# Editing a nanobody against a bacterial quinol monooxygenase

The surface this nanobody covers on its target, a bacterial quinol monooxygenase, has two neighboring parts: a helical face that mixes phenylalanines with acidic and polar residues, and a proline-containing loop that leads into a strand.

Target sequence: MKKETIFNLAILEAKAGQQDQLRDALRALVPFTRQEAGCLDYTLFELADKPGTFYMRESFRDQAALDAHFRMPYFKAFEKRFDELLARPLQLVGLKEVP

Starting nanobody: EVQLVESGGGLVQPGGSLRLSCAASGRTLSSFSMAWYRQAPGKGRELVAGINQSGRTVYADSVKGRFTISRDNAKNTLYLQMNSLRPEDTAVYYCAATRFYATSRRGYYPEYFAYWGQGTLVTVSS

All structures and outcomes here are computed predictions, and none comes from an experiment. Residues are numbered sequentially along each chain, without an antibody numbering scheme. Every edit is in the nanobody, and each mutant is built on and compared with the template, meaning the best design so far.

## 1. Ser31 and Tyr112

This mutant has tyrosine in place of Ser31 in CDR1 and lysine in place of Tyr112 in CDR3. Ser31 only grazes target Asn8, Gln63, Leu66 and Leu92, while Tyr112 rests on target Pro89. The sequence containing both is predicted to bind far more loosely. No reliable complex emerges, and neither edit can be blamed individually.

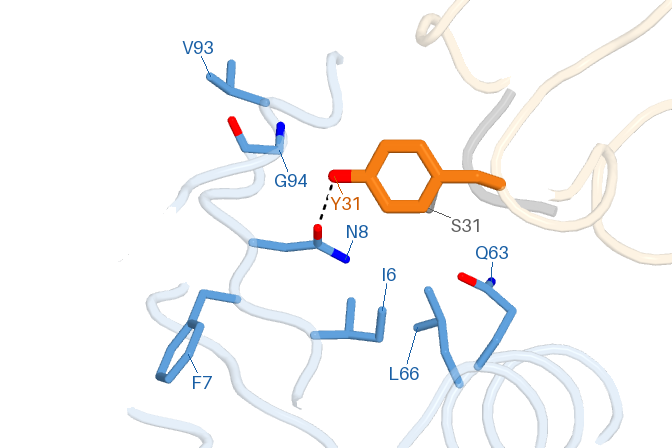
Tyrosine (orange) in place of Ser31 (gray), with target residues including Asn8, Gln63 and Leu66 in blue. Only one of the repeated predictions is pictured each time, with dashes for its possible hydrogen bonds; the text counts only contacts that most of the models share.

## 2. Asn52

Lysine goes in place of Asn52, a CDR2 residue that hydrogen-bonds to target Glu79. The predicted effect on binding is strongly unfavorable. The nanobody has no dependable placement, so perhaps the long lysine fails to fit despite its complementary charge.

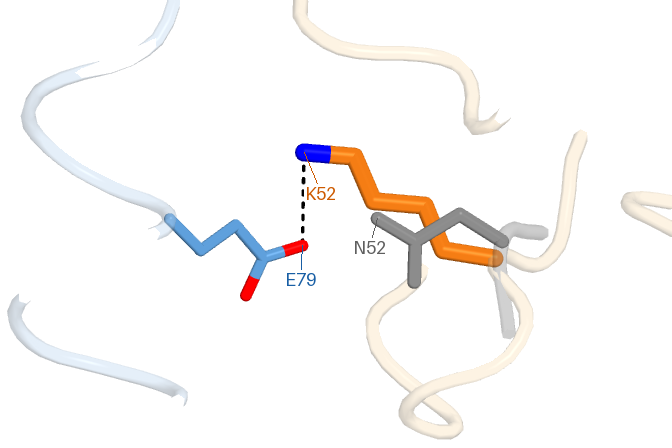
Lysine in place of Asn52, with target Glu79.

## 3. Tyr101

The edit is methionine in place of Tyr101. This CDR3 tyrosine lies against target Phe70, Phe75, Glu79, Phe82 and Leu90, hydrogen-bonds to Glu79 and pairs backbones with Leu90. With methionine introduced, the computed verdict is essentially no change.

Methionine keeps the hydrophobic contacts and backbone bond but leaves Glu79, and binder Thr28 loses its bond to target Gln63. A flexible nonpolar chain apparently can stand in for the ring. The template keeps tyrosine.

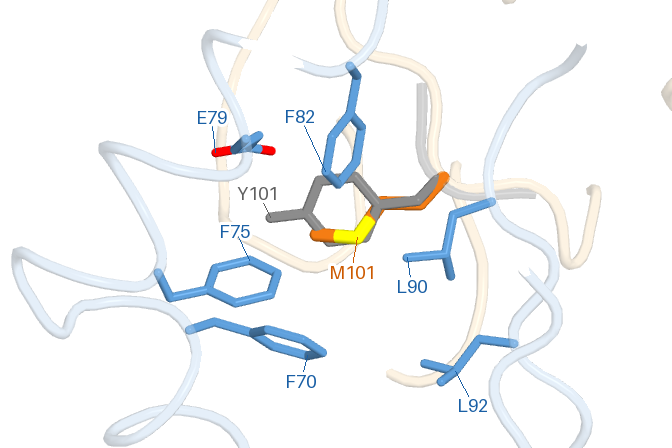
Methionine in place of Tyr101, with target Phe70, Phe75, Phe82 and Leu90.

## 4. Ser30

Tyrosine goes in place of Ser30, which hydrogen-bonds from CDR1 to target Gln63 and Asp67. Predicted affinity stays about level with the template, which is retained.

The ring lies against target Ile6 and Gln63. Binder Arg56 and Arg106 gain salt bridges to target Glu79 and Asp83, respectively, while binder positions 28, 30, 52 and 54 lose hydrogen bonds. The gains and losses may cancel.

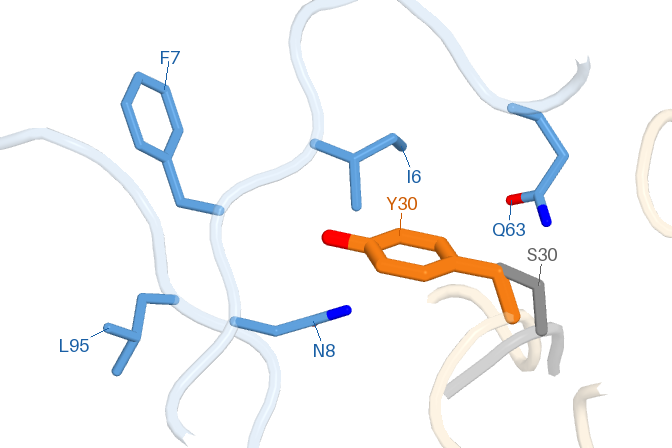
Tyrosine in place of Ser30 near target Ile6 and Gln63, with the old binder overlaid on the new pose.

## 5. Tyr101

This mutant puts asparagine in place of Tyr101, the residue nestled among the target's three phenylalanines. It is predicted to bind more loosely, and no trustworthy pose is found. A short polar amide probably cannot cover the hydrophobic patch as tyrosine and methionine do.

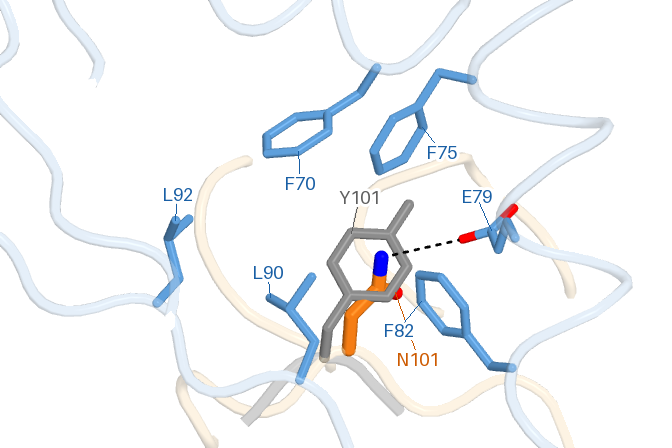
Asparagine in place of Tyr101, with target Phe70, Phe75 and Phe82.

## 6. Arg99

Phenylalanine goes in place of Arg99 in CDR3. The arginine touches target Leu92 and Val93, bonding to the Leu92 backbone through both its main chain and side chain. The modelled effect on binding is unfavorable.

Only the main-chain bond survives there. Binder Thr28 and Asn52 also lose hydrogen bonds, although Arg56 gains a salt bridge to target Glu79. The exposed strand backbone likely prefers a polar partner.

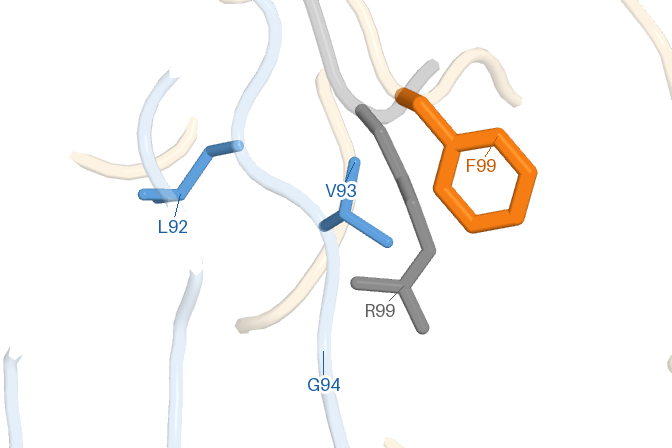
Phenylalanine in place of Arg99, with target Leu92, Val93 and Gly94.

## 7. Tyr101

Phenylalanine in place of Tyr101 removes the hydroxyl that bonds to target Glu79 beside the aromatic patch. With this edit, the predicted verdict is improvement, and the mutant becomes the template.

The ring keeps its packing partners, and the backbone bond to target Leu90 remains. Binder Ser31 gains a hydrogen bond to target Asn8, and framework Asn73 settles against target Asp67. The hydroxyl may have cost more to strip of water than its bond repaid.

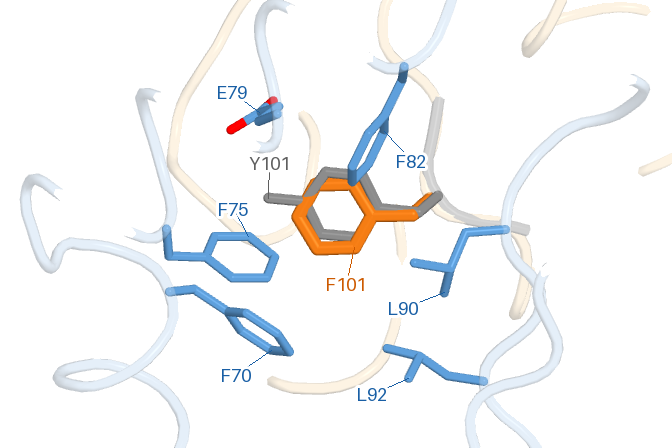
Phenylalanine in place of Tyr101, with target Phe70, Phe75, Glu79 and Phe82.

## 8. Thr28 and Arg99

The edits are serine in place of Thr28, which touches and hydrogen-bonds to target Gln63, and glutamate in place of Arg99, which in this template only pairs backbones with target Leu92. Predicted affinity improves, and both edits carry forward.

Ser28 keeps the hydrogen bond. Glu99 keeps the pairing, lies against target Leu92 and Val93, and bonds to the Gly94 backbone. That fuller hold on the strand is a plausible cause, though neither edit is tested alone.

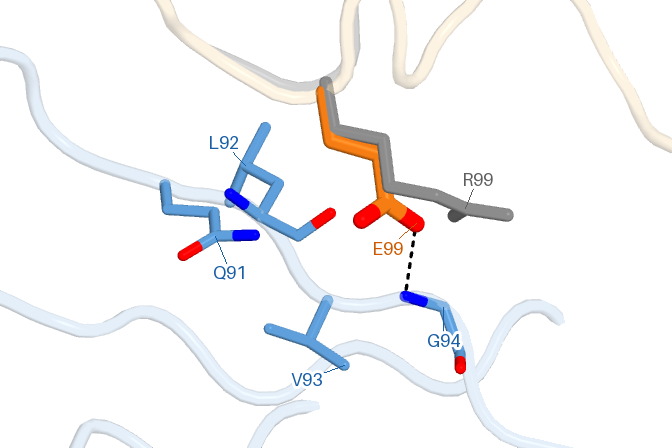
Glutamate in place of Arg99, along target Gln91 to Gly94.

## 9. Glu99 and Thr103

Asparagine goes in place of Glu99, which contacts target Leu92 to Gly94, and valine in place of Thr103, which touches target Glu79 and Phe82. This sequence is predicted to bind about as tightly as the template, which stays.

Asn99 keeps the backbone pairing but turns its side chain to target Gln91. Val103 packs as threonine does, and binder Ser104 gains a bond to target Asp83. The mutant seems to swap contacts for others of similar worth.

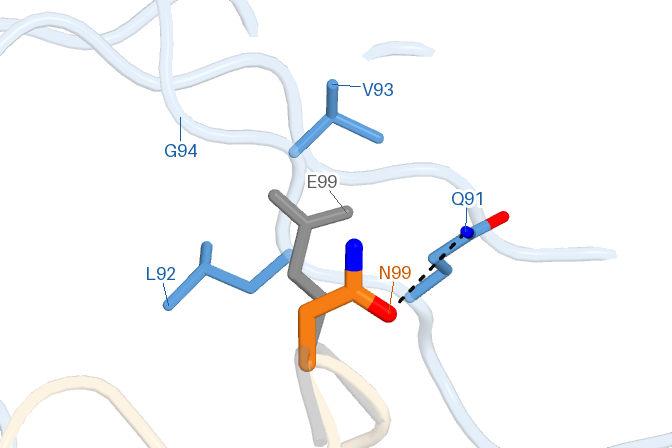
Asparagine in place of Glu99, with target Gln91 and Leu92.

## 10. Ser54

Arginine goes in place of Ser54, a CDR2 residue that touches target Phe70 and hydrogen-bonds to Glu79. The computed effect on binding is strongly unfavorable.

Arginine reaches target Phe75 and forms a salt bridge with Glu79, but also comes close to the positive Lys76. Binder Ser31, Gln53 and Asn73 each lose a contact. Repulsion and bulk may outweigh the new ion pair.

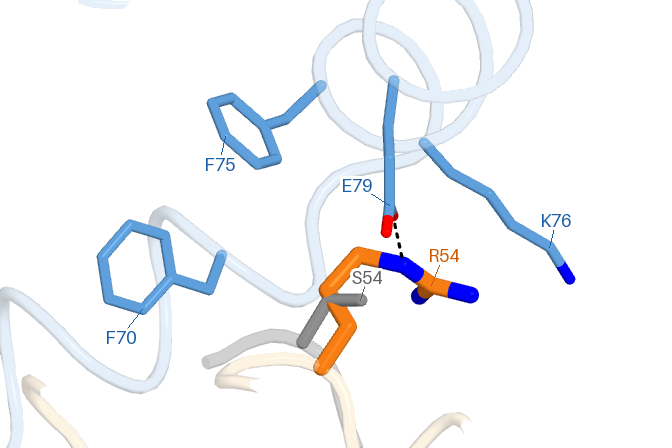
Arginine in place of Ser54, with target Phe70, Phe75, Lys76 and Glu79.

## 11. Thr103

The edit is aspartate in place of Thr103, which sits against target Glu79 and Phe82. With aspartate introduced, the predicted verdict is impairment. Of those two contacts, only Phe82 remains. A carboxylate probably suits the acidic surroundings of target Glu79 and Asp83 less well than uncharged threonine or valine.

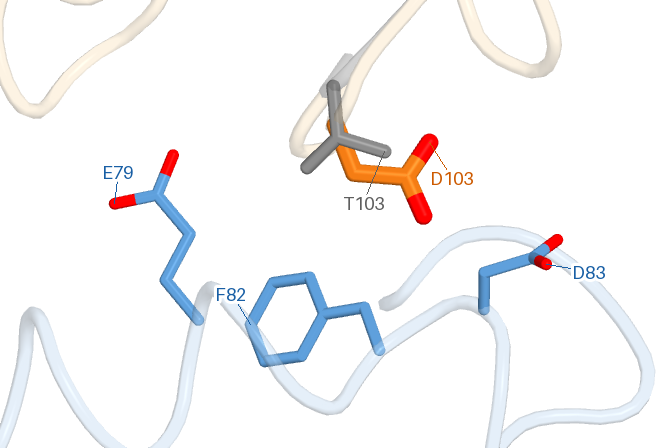
Aspartate in place of Thr103, with target Glu79, Phe82 and Asp83.

## 12. Phe100

Tryptophan goes in place of Phe100, the CDR3 ring lying on target Pro89 and Gln91. Predicted affinity falls far below the template's.

Tryptophan keeps both contacts and adds target Arg88, while binder Gln53 leaves target Leu92. These contacts do not explain so large a drop, though the bigger ring might strain the loop.

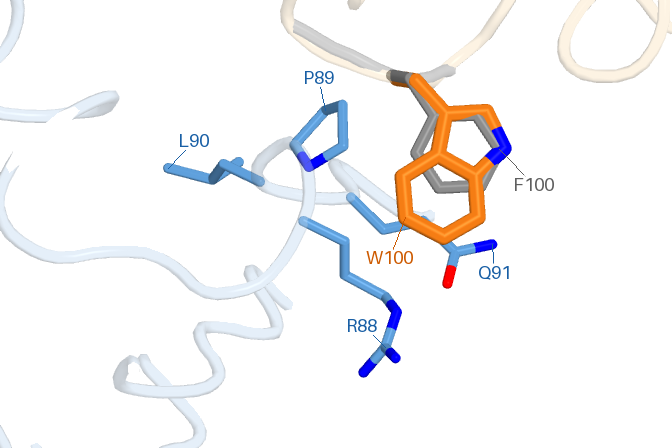
Tryptophan in place of Phe100, with target Arg88, Pro89 and Gln91.

## 13. Ala102

This mutant has leucine in place of Ala102, a CDR3 residue with no consistent target contact. It is predicted to bind more tightly and becomes the template. Leucine reaches target Pro89, probably burying more nonpolar surface without disturbing the existing interface.

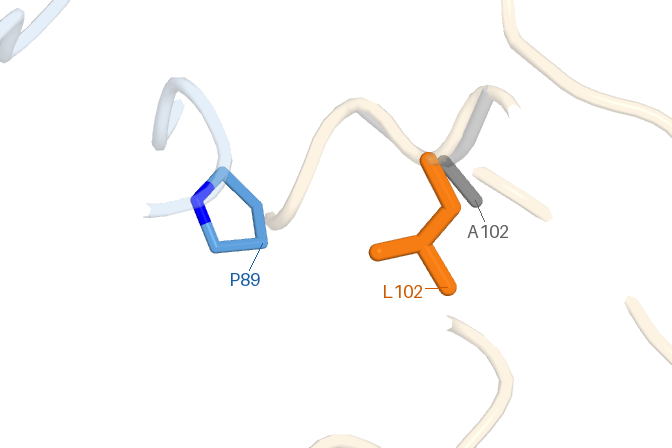
Leucine in place of Ala102, with target Pro89.

## 14. Ser54 and Phe101

Aspartate goes in place of Ser54, which contacts target Phe70 and Glu79, and arginine in place of Phe101, which occupies the aromatic patch. The predicted effect on binding is strongly unfavorable.

No convincing bound arrangement appears. An acid beside target Glu79 and a charge among the phenylalanines are both plausible liabilities, but their effects cannot be separated.

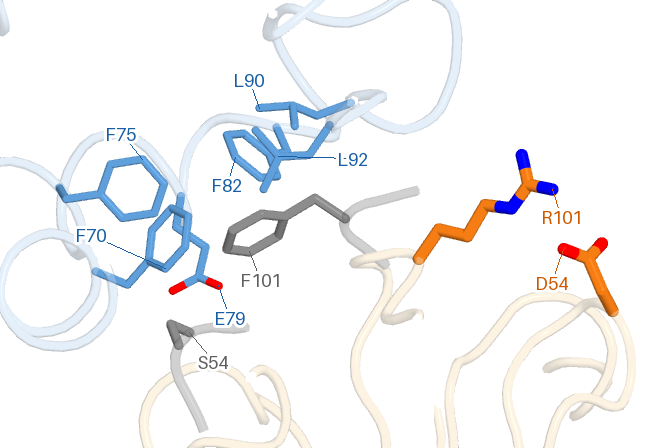
Arginine in place of Phe101 and aspartate in place of Ser54, with target Phe70, Phe75, Glu79 and Phe82.

## 15. Ser30

Lysine goes in place of Ser30, which now touches target Gln63 and Leu66 and hydrogen-bonds to Asp67. With lysine introduced, the computed verdict is severe impairment.

It forms a salt bridge with Asp67 but leaves Leu66, and binder Ser31, Gln53 and Asn73 lose contacts. Since tyrosine is tolerated on an earlier template, size alone is an unlikely cause. Accommodating the charge may disturb the neighbors.

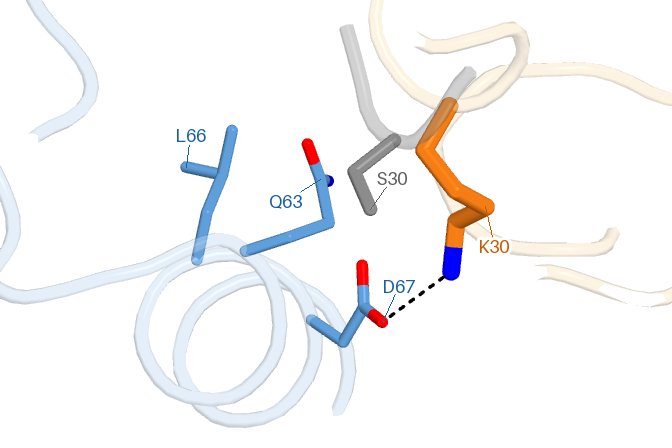
Lysine in place of Ser30, with target Gln63, Leu66 and Asp67.

## 16. Ser31

The edit is asparagine in place of Ser31, which hydrogen-bonds to target Asn8. Predicted affinity is roughly retained, and the template keeps serine.

Asparagine preserves the bond and touches target Leu92, while binder Gln53 loses its own Leu92 contact. Several new contacts with target Gln63 bring no clear benefit. Either small polar residue seems adequate.

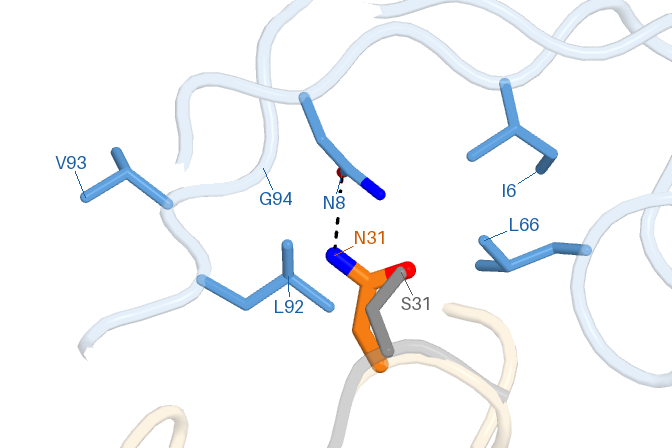
Asparagine in place of Ser31, with target Asn8 and Leu92.

## 17. Asn52

Aspartate goes in place of Asn52, a hydrogen-bond partner of target Glu79. This sequence is predicted to bind far more loosely.

The bond disappears, and binder Ser31, Gln53 and Ser54 lose contacts too. Aspartate has nearly asparagine's shape, so the likely cause is a hydrogen-bond donor becoming a negative charge next to Glu79.

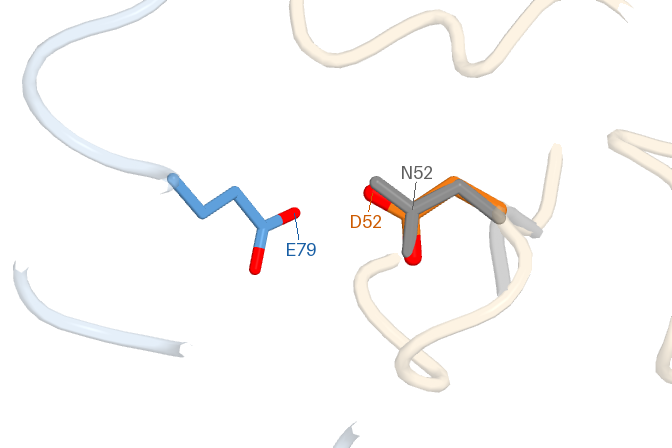
Aspartate in place of Asn52, with target Glu79.

## 18. Glu99

Leucine goes in place of Glu99, which lies along target Leu92 and Val93 and bonds to the Gly94 backbone. The modelled effect on binding is unfavorable.

Leucine retains only the backbone pairing with Leu92, just as phenylalanine does at this position. Both results suggest that this site wants a side chain able to form hydrogen bonds.

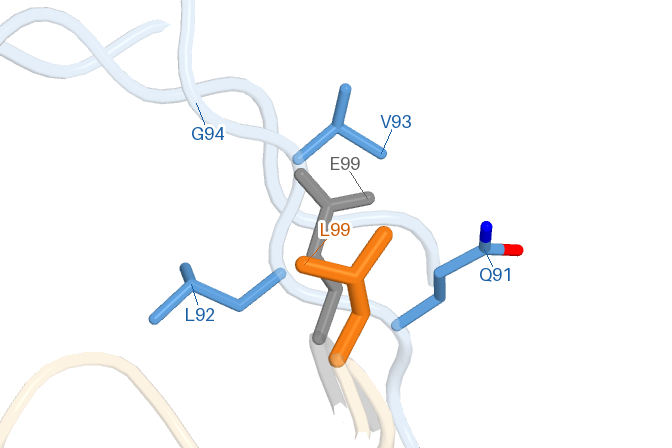
Leucine in place of Glu99, with target Leu92, Val93 and Gly94.

## 19. Asn52 and Phe100

Tyrosine goes in place of both Asn52, which bonds to target Glu79, and Phe100, which rests on target Pro89 and Gln91. Predicted affinity is greatly diminished.

Both tyrosines keep those partners, but binder Ser31, Gln53 and Ser54 lose contacts. Added bulk may displace the neighboring residues, though either edit could be responsible.

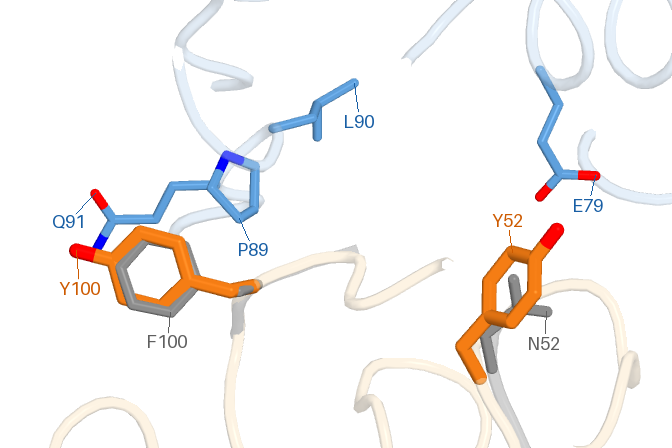
Tyrosine in place of both Phe100 and Asn52, with target Glu79, Pro89 and Gln91.

## The resulting design and what the target wants

The best design is mutant 13, carrying serine in place of Thr28, glutamate in place of Arg99, phenylalanine in place of Tyr101 and leucine in place of Ala102. It is predicted to bind far better than the starting nanobody, and its interface is modelled with confidence.

Final nanobody: EVQLVESGGGLVQPGGSLRLSCAASGRSLSSFSMAWYRQAPGKGRELVAGINQSGRTVYADSVKGRFTISRDNAKNTLYLQMNSLRPEDTAVYYCAATEFFLTSRRGYYPEYFAYWGQGTLVTVSS

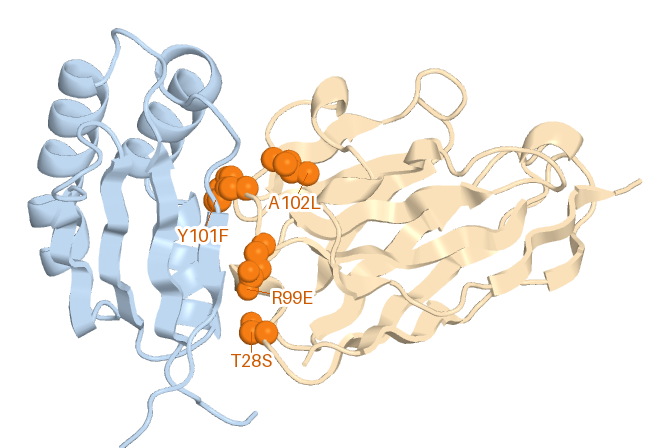
The whole final complex, with the target pale blue, the binder pale orange and side chains that differ from the start as orange spheres.

The predictions favor a CDR3 that pairs its backbone with target Leu90 and Leu92 while filling the patch formed by target Phe70, Phe75 and Phe82. Binder position 101 needs a sizable hydrophobic side chain for this: phenylalanine does best, tyrosine and methionine serve, and asparagine falls short. Position 99 favors a polar residue such as glutamate over leucine or phenylalanine. Against target Pro89, the preferred binder residues are leucine at 102 and phenylalanine at 100, where tryptophan is costly. Position 103 does better with threonine than with an acid.

Along the helices, the predictions favor keeping small, neutral hydrogen-bonding residues: binder Asn52 and Ser54 for target Glu79, and binder Ser30 for target Asp67. Nearby, serine or asparagine at binder position 31 serves target Asn8. Avoid placing acids beside Glu79, and do not assume that the opposite charge helps. Lysine at 30 or 52 and arginine at 54 all sharply weaken predicted binding, even where a salt bridge forms.